Biochemist: The target is a (2Fe-2S) ferredoxin domain-containing protein from Rhodospirillales: MPEDPPPFFDHHVFVCTNKGGCADEGSKKLAKHMKSQAKAMGLKRVRVNTTGCMGRCKFGPVFAVYPEGVWYSPQDRDDVEEILATHLRDGGRVERLMLPGRKR

The starting binder is a nanobody, numbered sequentially along its chain: EVQLVESGGGLVQPGGSLRLSCTASGMTFILIGMGWYRQAPGNQRELAATIFDDGDTDYADSVKGRFTISRDKNTVYLQMNSLKPEDTAVYYCHLLALDPYLPLRHYWGQGTQVTVSS

In silico complex, binder last:
């Protein structure tokens, strides 16, 4: 089996937009905001893609940040901006937004 | 469990075309991307093209404008036009999968040889 390739992006964010499960229309707007703000902040190698269900829809909007594997539930634009600044820019974590199902 | 069925490789003259296809089945995980990587002898495996679940695409600079990736359900296609000897490689179907809180998972086909030679 071939080796896994290196990550293409410093941060790859997957956003659940599952209709009828996740907060589909709200999640799309938050994903669009993240894309716009990452560009405005000059963050390099950040990619945001939307997906169907990622298995955690009961938590509302779900943003999975890779390669770190950190899963968040931002509720509004300010939460998205905090993830961008604290995690993607500064290398920290926004613990209050992390999904409660994470194994510690 | 996960099965990848690849087809479409072969021998072609420079300037020719080939169309690769790959059908994935048996997944119990979130499939967030499908694509093709290629590996020439003595080289590292490199991206050729990828298409994500939302329709977004990535291409290696060396194939941009000549290769087109597309997806229909669980089948990914790579249309390769204006082929050059430098495109000679084994082309591997690639799946990118996501499980909650785990590292991204990669699945690979067995590979199909593409040879571009006079």
């Amino acid at each position: 089996m071939p080796e896994d390739p290196p990550p293409f992006f410093d941060h790859h964010v997957f956003v659940c937009t599952n209709k009828g499960g996740c907060a589909d229309e709200g999640s799309k707007k938050l994903a669009k905001h993240m894309k716009s703000q990452a560009k405005a902040m000059g963050l390099k190698r950040v990619r945001v893609n939307t997906t169907g269900c990622m298995g955690r829809c009961k938590f509302g909007p779900v943003f999975a940040v890779y390669p770190e594997g950190v899963w968040y539930s931002p509720q509004d634009r300010d939460d998205v901006e905090e993830i961008l600044a604290t995690h993607l820019r500064d290398g920290g974590r926004v613990e209050r937004l992390m999904l409660p199902g994470r194994k510690r | 469990e996960v099965q990848l069925v690849e087809s479409g490789g072969g021998l072609v003259q420079p300037g020719g075309s080939l169309r690769l296809s790959c059908t994935a089945s048996g997944m119990t995980f979130i499939l967030i991307g499908m694509g093709w990587y290629r590996q020439a002898p003595g080289n590292q495996r490199e991206l050729a093209a990828t298409i994500f679940d939302d329709g977004d695409t990535d291409y290696a600079d060396s194939v941009k404008g000549r290769f087109t990736i597309s997806r229909d359900k669980n089948t990914v296609y790579l249309q390769m036009n204006s082929l050059k000897p430098e495109d000679t490689a084994v082309y591997y179907c690639h799946l990118l999968a996501l499980d909650p809180y785990l590292p991204l998972r990669h699945y690979w086909g067995q590979g199909t040889q593409v040879t571009v030679s006079s």

Structural biologist: All the structures and binding outcomes we discuss are computed, and none is measured.

Biochemist: In the binder, I30 in CDR1 rests on target M54, and F52 in CDR2 on target H12 and N49. Would you keep an I30F, F52M mutant or drop it?

Structural biologist: Drop it; predicted binding suffers. F30 lies against target T51 and G52 instead of M54, while M52 keeps the old partners. Leaving the greasy methionine or giving up the ring at 52 could each explain the loss.

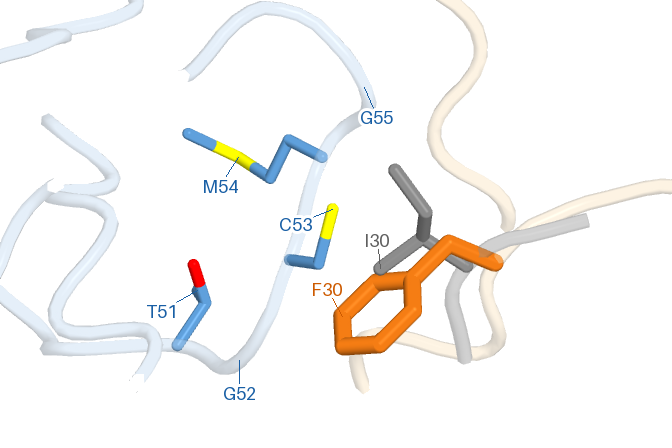
I30F is shown near target T51, G52 and M54, with the old side chain gray, the new one orange and target residues blue. Throughout, dashed lines are the polar contacts of just the one model drawn; only those that persist from model to model count as bonds in the text.

Biochemist: Binder D53 hydrogen-bonds to the backbone of target G52, and P103 in CDR3 grazes target Y66. Is a D53S, P103R mutant worse at binding than the baseline?

Structural biologist: No, it is predicted to be better, and it becomes the baseline. S53 bonds to the backbone of target T50, and binder F52 gains contact with target F9 and R47. R103 finds no lasting partner, so a small neutral residue at 53 may be what helps, though the mutations aren't separated.

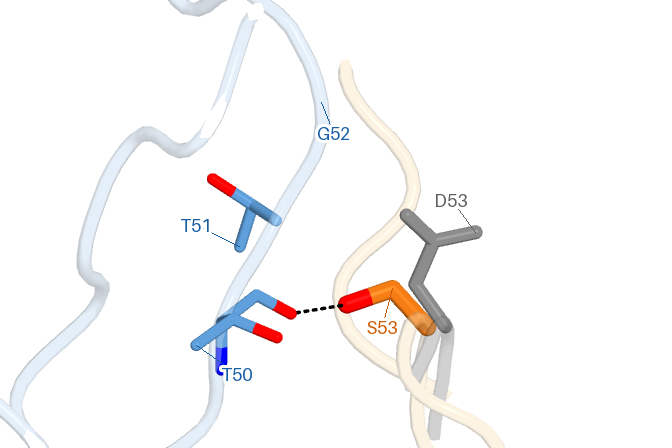
D53S is shown beside target T50, T51 and G52.

Biochemist: Binder T57 skims target R47, while L98 in CDR3 sits against target F14 and Y66. What's the binding outcome of T57A with L98N?

Structural biologist: A large predicted reduction, with no reliable placement of the binder. I suspect a polar amide is a poor substitute for leucine among aromatic rings, but T57A may contribute.

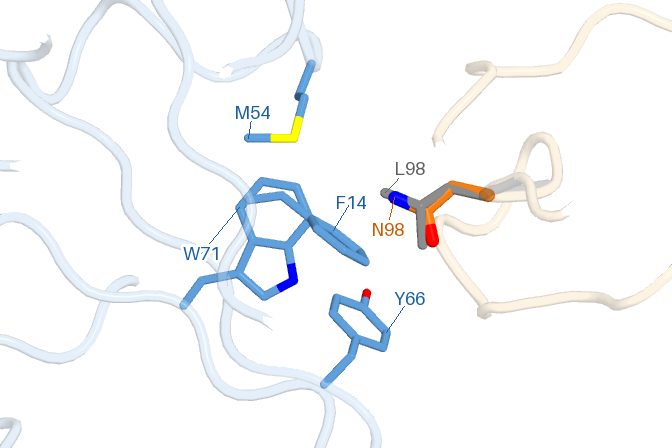
L98N is overlaid on the earlier pose, near target F14, M54, Y66 and W71.

Biochemist: Beside T57 and its slight contact, binder D58 forms a salt bridge with target R47. Were the binder to carry T57Y and D58H, how would it fare?

Structural biologist: Likely worse than the baseline, by prediction. Neither new residue holds on to the target. Histidine lacks the negative charge that complements arginine, so the missing salt bridge is a plausible cause.

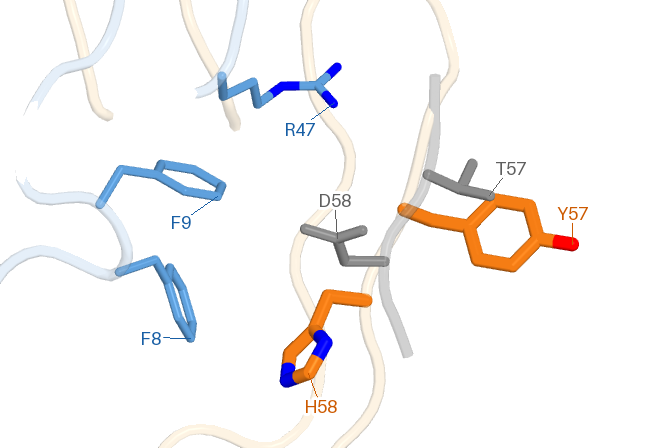
D58H and T57Y are shown with target F8, F9 and R47.

Biochemist: Binder S53 bonds to the backbone of target T50, and P100 has no stable partner. Which direction does affinity move with S53P and P100Y?

Structural biologist: Predicted affinity stays about level, so the baseline stands. The binder shifts, with P53 brushing target T51 and G52 and the Y100 backbone bonding to target R102. Binder I32 gains contacts while F52 loses several old partners, which may even out.

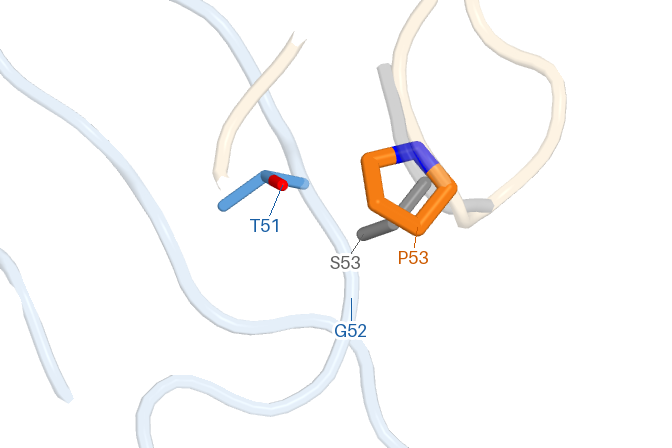
S53P is shown near target T51 and G52, with the old binder overlaid on the new pose.

Biochemist: Binder I32 leans on target F14, while Y101 makes no consistent contact. Are I32Y and Y101I likely to make the binder stickier?

Structural biologist: No, it is predicted to be far less sticky, and no convincing complex emerges. Tyrosine may be too bulky for the space beside target F14, although an effect of Y101I on the CDR3 loop is also possible.

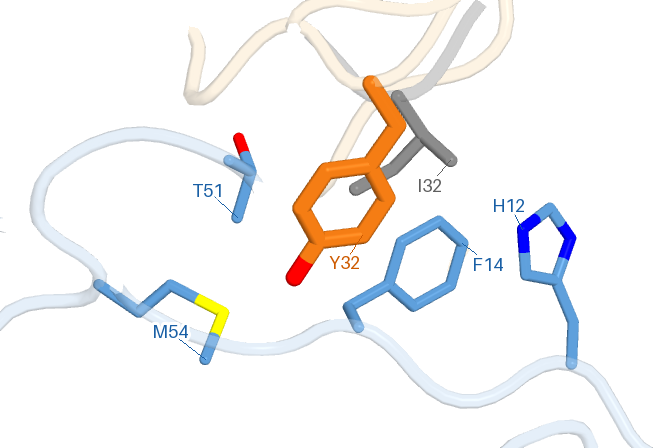
I32Y is shown among target H12, F14, T51 and M54.

Biochemist: Binder F52 touches target F9, H12, R47 and N49, and D54 bonds to target N49 and the T50 backbone. Would you keep or drop an F52Y, D54S mutant?

Structural biologist: Keep it; predicted binding improves, making this the baseline. In a shifted pose, Y52 hydrogen-bonds to target H12 and N49, and S54 to both the side chain and backbone of target T50. Binder I32 also reaches target M54, though binder D56 loses its salt bridge to target R47. The new hydroxyls seem well matched to these polar strand residues.

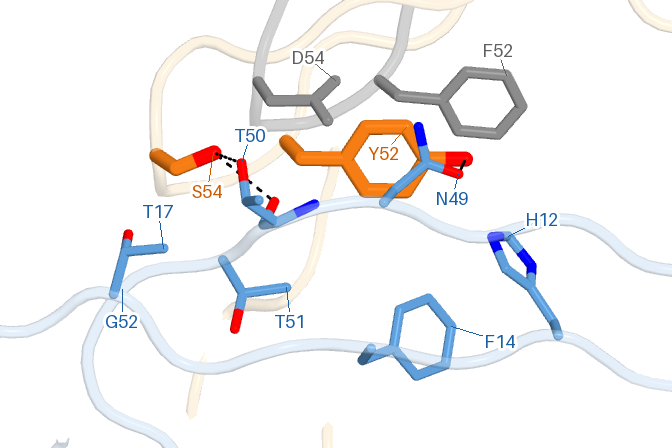
F52Y and D54S are shown with target H12, N49, T50 and T51.

Biochemist: Binder T28 has no regular contact, and S54 has those bonds to target T50. Is a T28S, S54D mutant worse than the baseline?

Structural biologist: Yes, its computed binding is worse. D54 regains target N49, but the pose moves, parting binder I32 from target M54 and breaking the bond from binder Y52 to target H12. Since S28 also has no partner, this suggests that serine at 54 contributes to the previous gain.

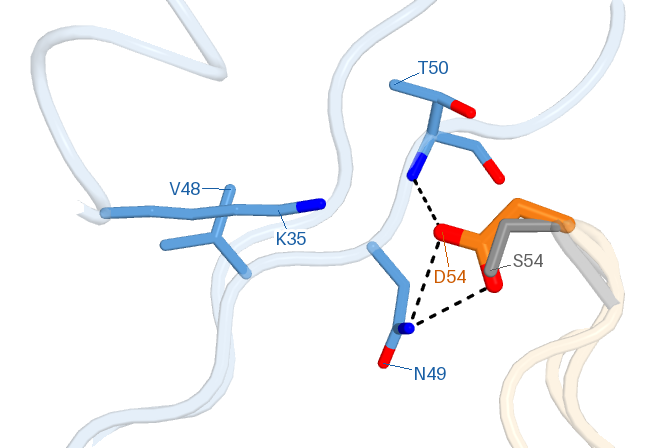
S54D is shown near target N49 and T50, with the old binder overlaid on the new pose.

Biochemist: Binder I30 touches target M54, and L98 now nestles against target M54, Y66 and W71. What's the binding outcome of I30N with L98F?

Structural biologist: A predicted reduction. F98 keeps the same partners, while N30 only grazes target M54 and G55. The cost could come from thinner hydrophobic contact at 30 or from a rigid ring fitting less well at 98.

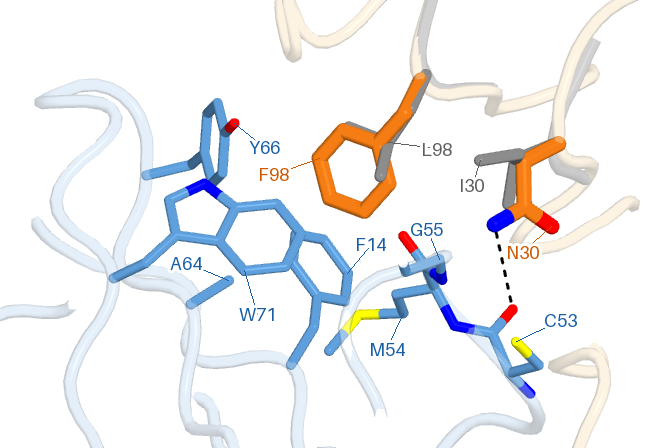
L98F and I30N are shown with target M54, G55, Y66 and W71.

Biochemist: Binder S54 bonds to target T50, and L104 lies against target F14 and Y66. How would a binder carrying S54M and L104F fare?

Structural biologist: Far worse than the baseline, the predictions say. M54 on the binder touches target T51 and G52 but makes none of serine's hydrogen bonds, and binder Y52 loses its bond to target H12. F104 adds target A64, yet binder L98 loses target Y66. Both lost polar bonds and crowding in CDR3 are plausible causes.

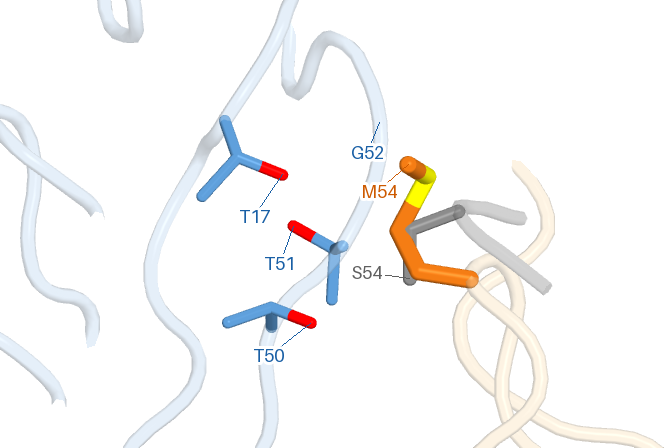
S54M is shown beside target T17, T50, T51 and G52.

Biochemist: Binder Y52 bonds to target H12 and N49, and S53 now to the backbone of target G52. Which way does affinity move with Y52H and S53Y?

Structural biologist: Sharply downward in the prediction, leaving no trustworthy pose to inspect. Histidine may fall short of the partners that tyrosine's hydroxyl reaches, and a ring at 53 may fit badly against the target backbone.

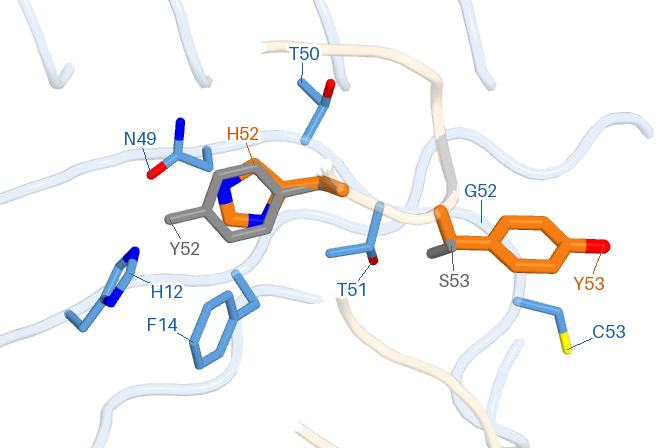
Y52H and S53Y are overlaid on the earlier pose, near target H12, N49 and G52.

Biochemist: Binder I30 contacts target M54, and D56 bonds to target N49 and the T50 backbone. Are I30S and D56H likely to make the binder stickier?

Structural biologist: No, it is expected to be less sticky. S30 makes no lasting contact. H56 bonds to target T50 but merely rests against N49. Losing either the hydrophobic contact or the bond to that asparagine could be responsible.

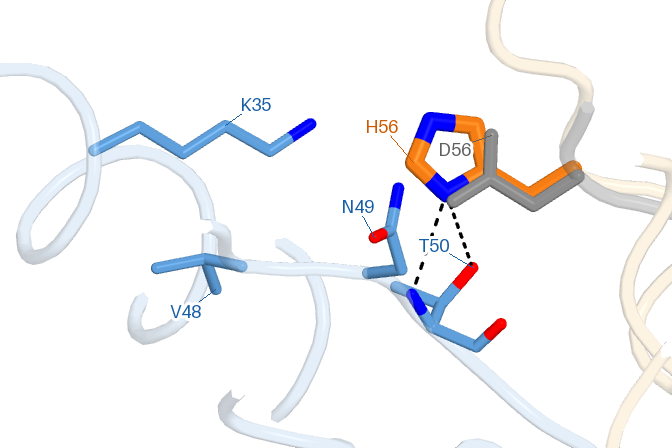
D56H is shown with target K35, V48, N49 and T50.

Biochemist: Binder S53 bonds to target G52, while L102 touches target W71 and bonds through its backbone to target Y66. Would you keep or drop an S53K, L102V mutant?

Structural biologist: Drop it; predicted binding suffers badly, and the binder's position is uncertain. Lysine may put a charge where it has no partner, or the shorter, beta-branched valine may disturb how CDR3 meets the aromatic rings.

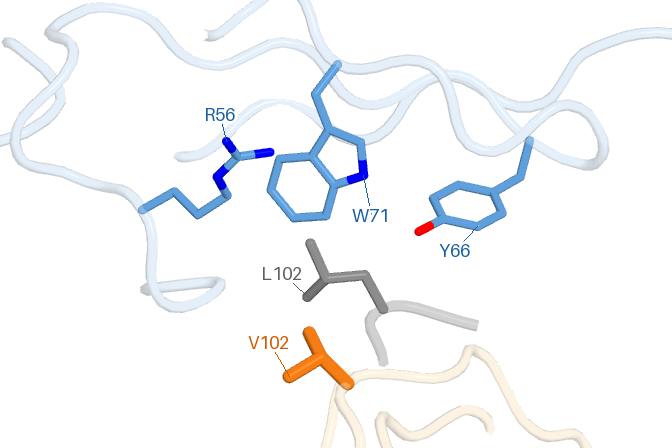
L102V is overlaid on the earlier pose, near target R56, Y66 and W71.

Biochemist: Binder I30 and L98 both touch target M54, with L98 also on target Y66 and W71. Is an I30M, L98I mutant worse than the baseline?

Structural biologist: Yes, it is modelled as worse. M30 still reaches target M54, but I98 retains only Y66 and W71. That hints that shape matters at 98 as well as greasiness, though I30M could share the blame.

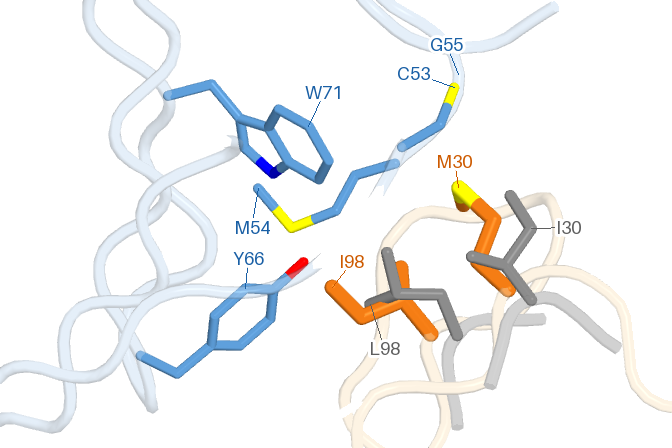
L98I and I30M are shown with target M54, Y66 and W71.

Biochemist: With binder I30 on target M54 and S53 bonded to target G52, what's the binding outcome of I30T plus S53M?

Structural biologist: No meaningful predicted shift, so neither is carried forward. T30 just brushes target C53 and M54, while the backbones of binder M53 and I32 bond to target T51, perhaps compensating. Position 53 can apparently accept a longer side chain.

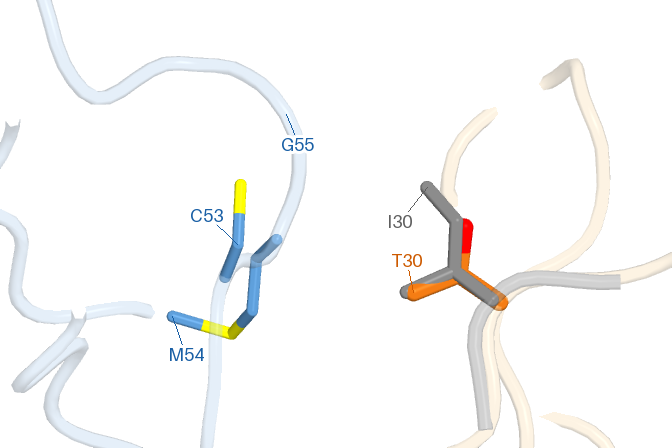
I30T is shown beside target C53, M54 and G55.

Biochemist: Again binder I30 touches target M54, and L102 meets target Y66 and W71. Were the binder to carry I30W and L102W, how would it fare?

Structural biologist: It is predicted to be on par with the baseline, which stays. W30 spreads over target C53, M54 and G55. W102 preserves leucine's contacts, including the backbone bond, and adds target R56. There seems to be room for both rings, but the contacts don't explain why nothing is gained.

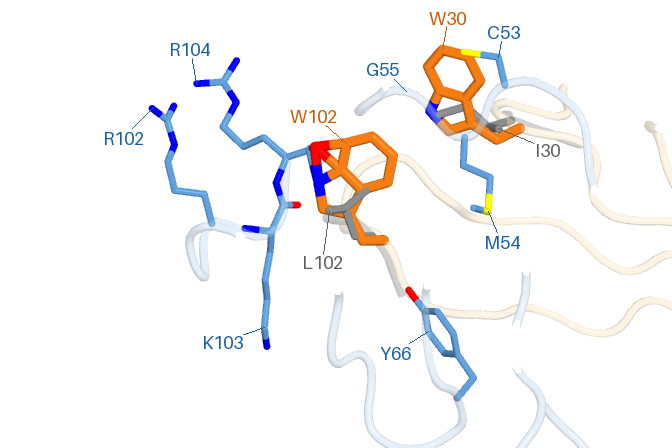
L102W and I30W are shown with target C53, M54, G55 and Y66.

Biochemist: Binder L96 and L104 both press on target F14, and L104 also on target Y66. Which direction does affinity move with L96A and L104S?

Structural biologist: Computed affinity falls steeply, with no dependable bound arrangement. Shrinking both leucines probably strips away the hydrophobic cover over target F14, though their separate shares are unknown.

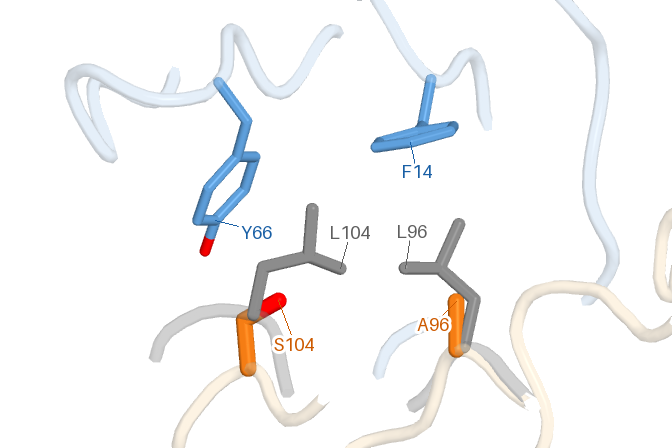
L104S and L96A are overlaid on the earlier pose, near target F14 and Y66.

Biochemist: Which design comes out best overall?

Structural biologist: The one carrying F52Y, D53S, D54S and P103R. Its predicted binding is far better than the starting binder's, with moderate confidence in the modelled interface. Its sequence is: EVQLVESGGGLVQPGGSLRLSCTASGMTFILIGMGWYRQAPGNQRELAATIYSSGDTDYADSVKGRFTISRDKNTVYLQMNSLKPEDTAVYYCHLLALDPYLRLRHYWGQGTQVTVSS

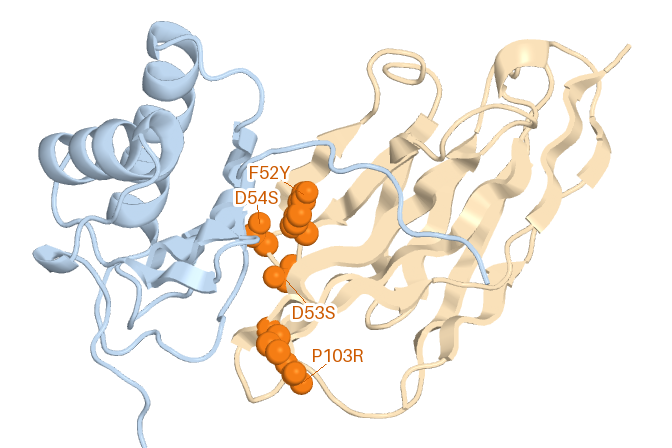
The whole complex shows the target in pale blue and the binder in pale orange, with the F52Y, D53S, D54S and P103R side chains as orange spheres.

Biochemist: So what does this target want from a binder?

Structural biologist: The predictions favor a polar CDR2 along the target's strand and a hydrophobic CDR3 over its aromatic patch. In CDR2, that means tyrosine at 52 for target H12 and N49, serines at 53 and 54 for target T50 to G52, and aspartates at 56 and 58 for target N49 and R47. In CDR3, leucines at 96, 98, 102 and 104 cover target F14, M54, Y66 and W71, helped by I30 and I32 from CDR1. Some latitude appears at binder positions 30, 53 and 102, where certain pairs of substitutions leave predicted binding about level.

Because the mutations come in pairs, warnings about single positions are inferences. Still, the predictions favor avoiding small or polar replacements for the binder's CDR3 leucines, a different shape at 98, a bulky ring at 32, lysine or tyrosine at 53, aspartate or methionine at 54, and histidine at 52, 56 or 58.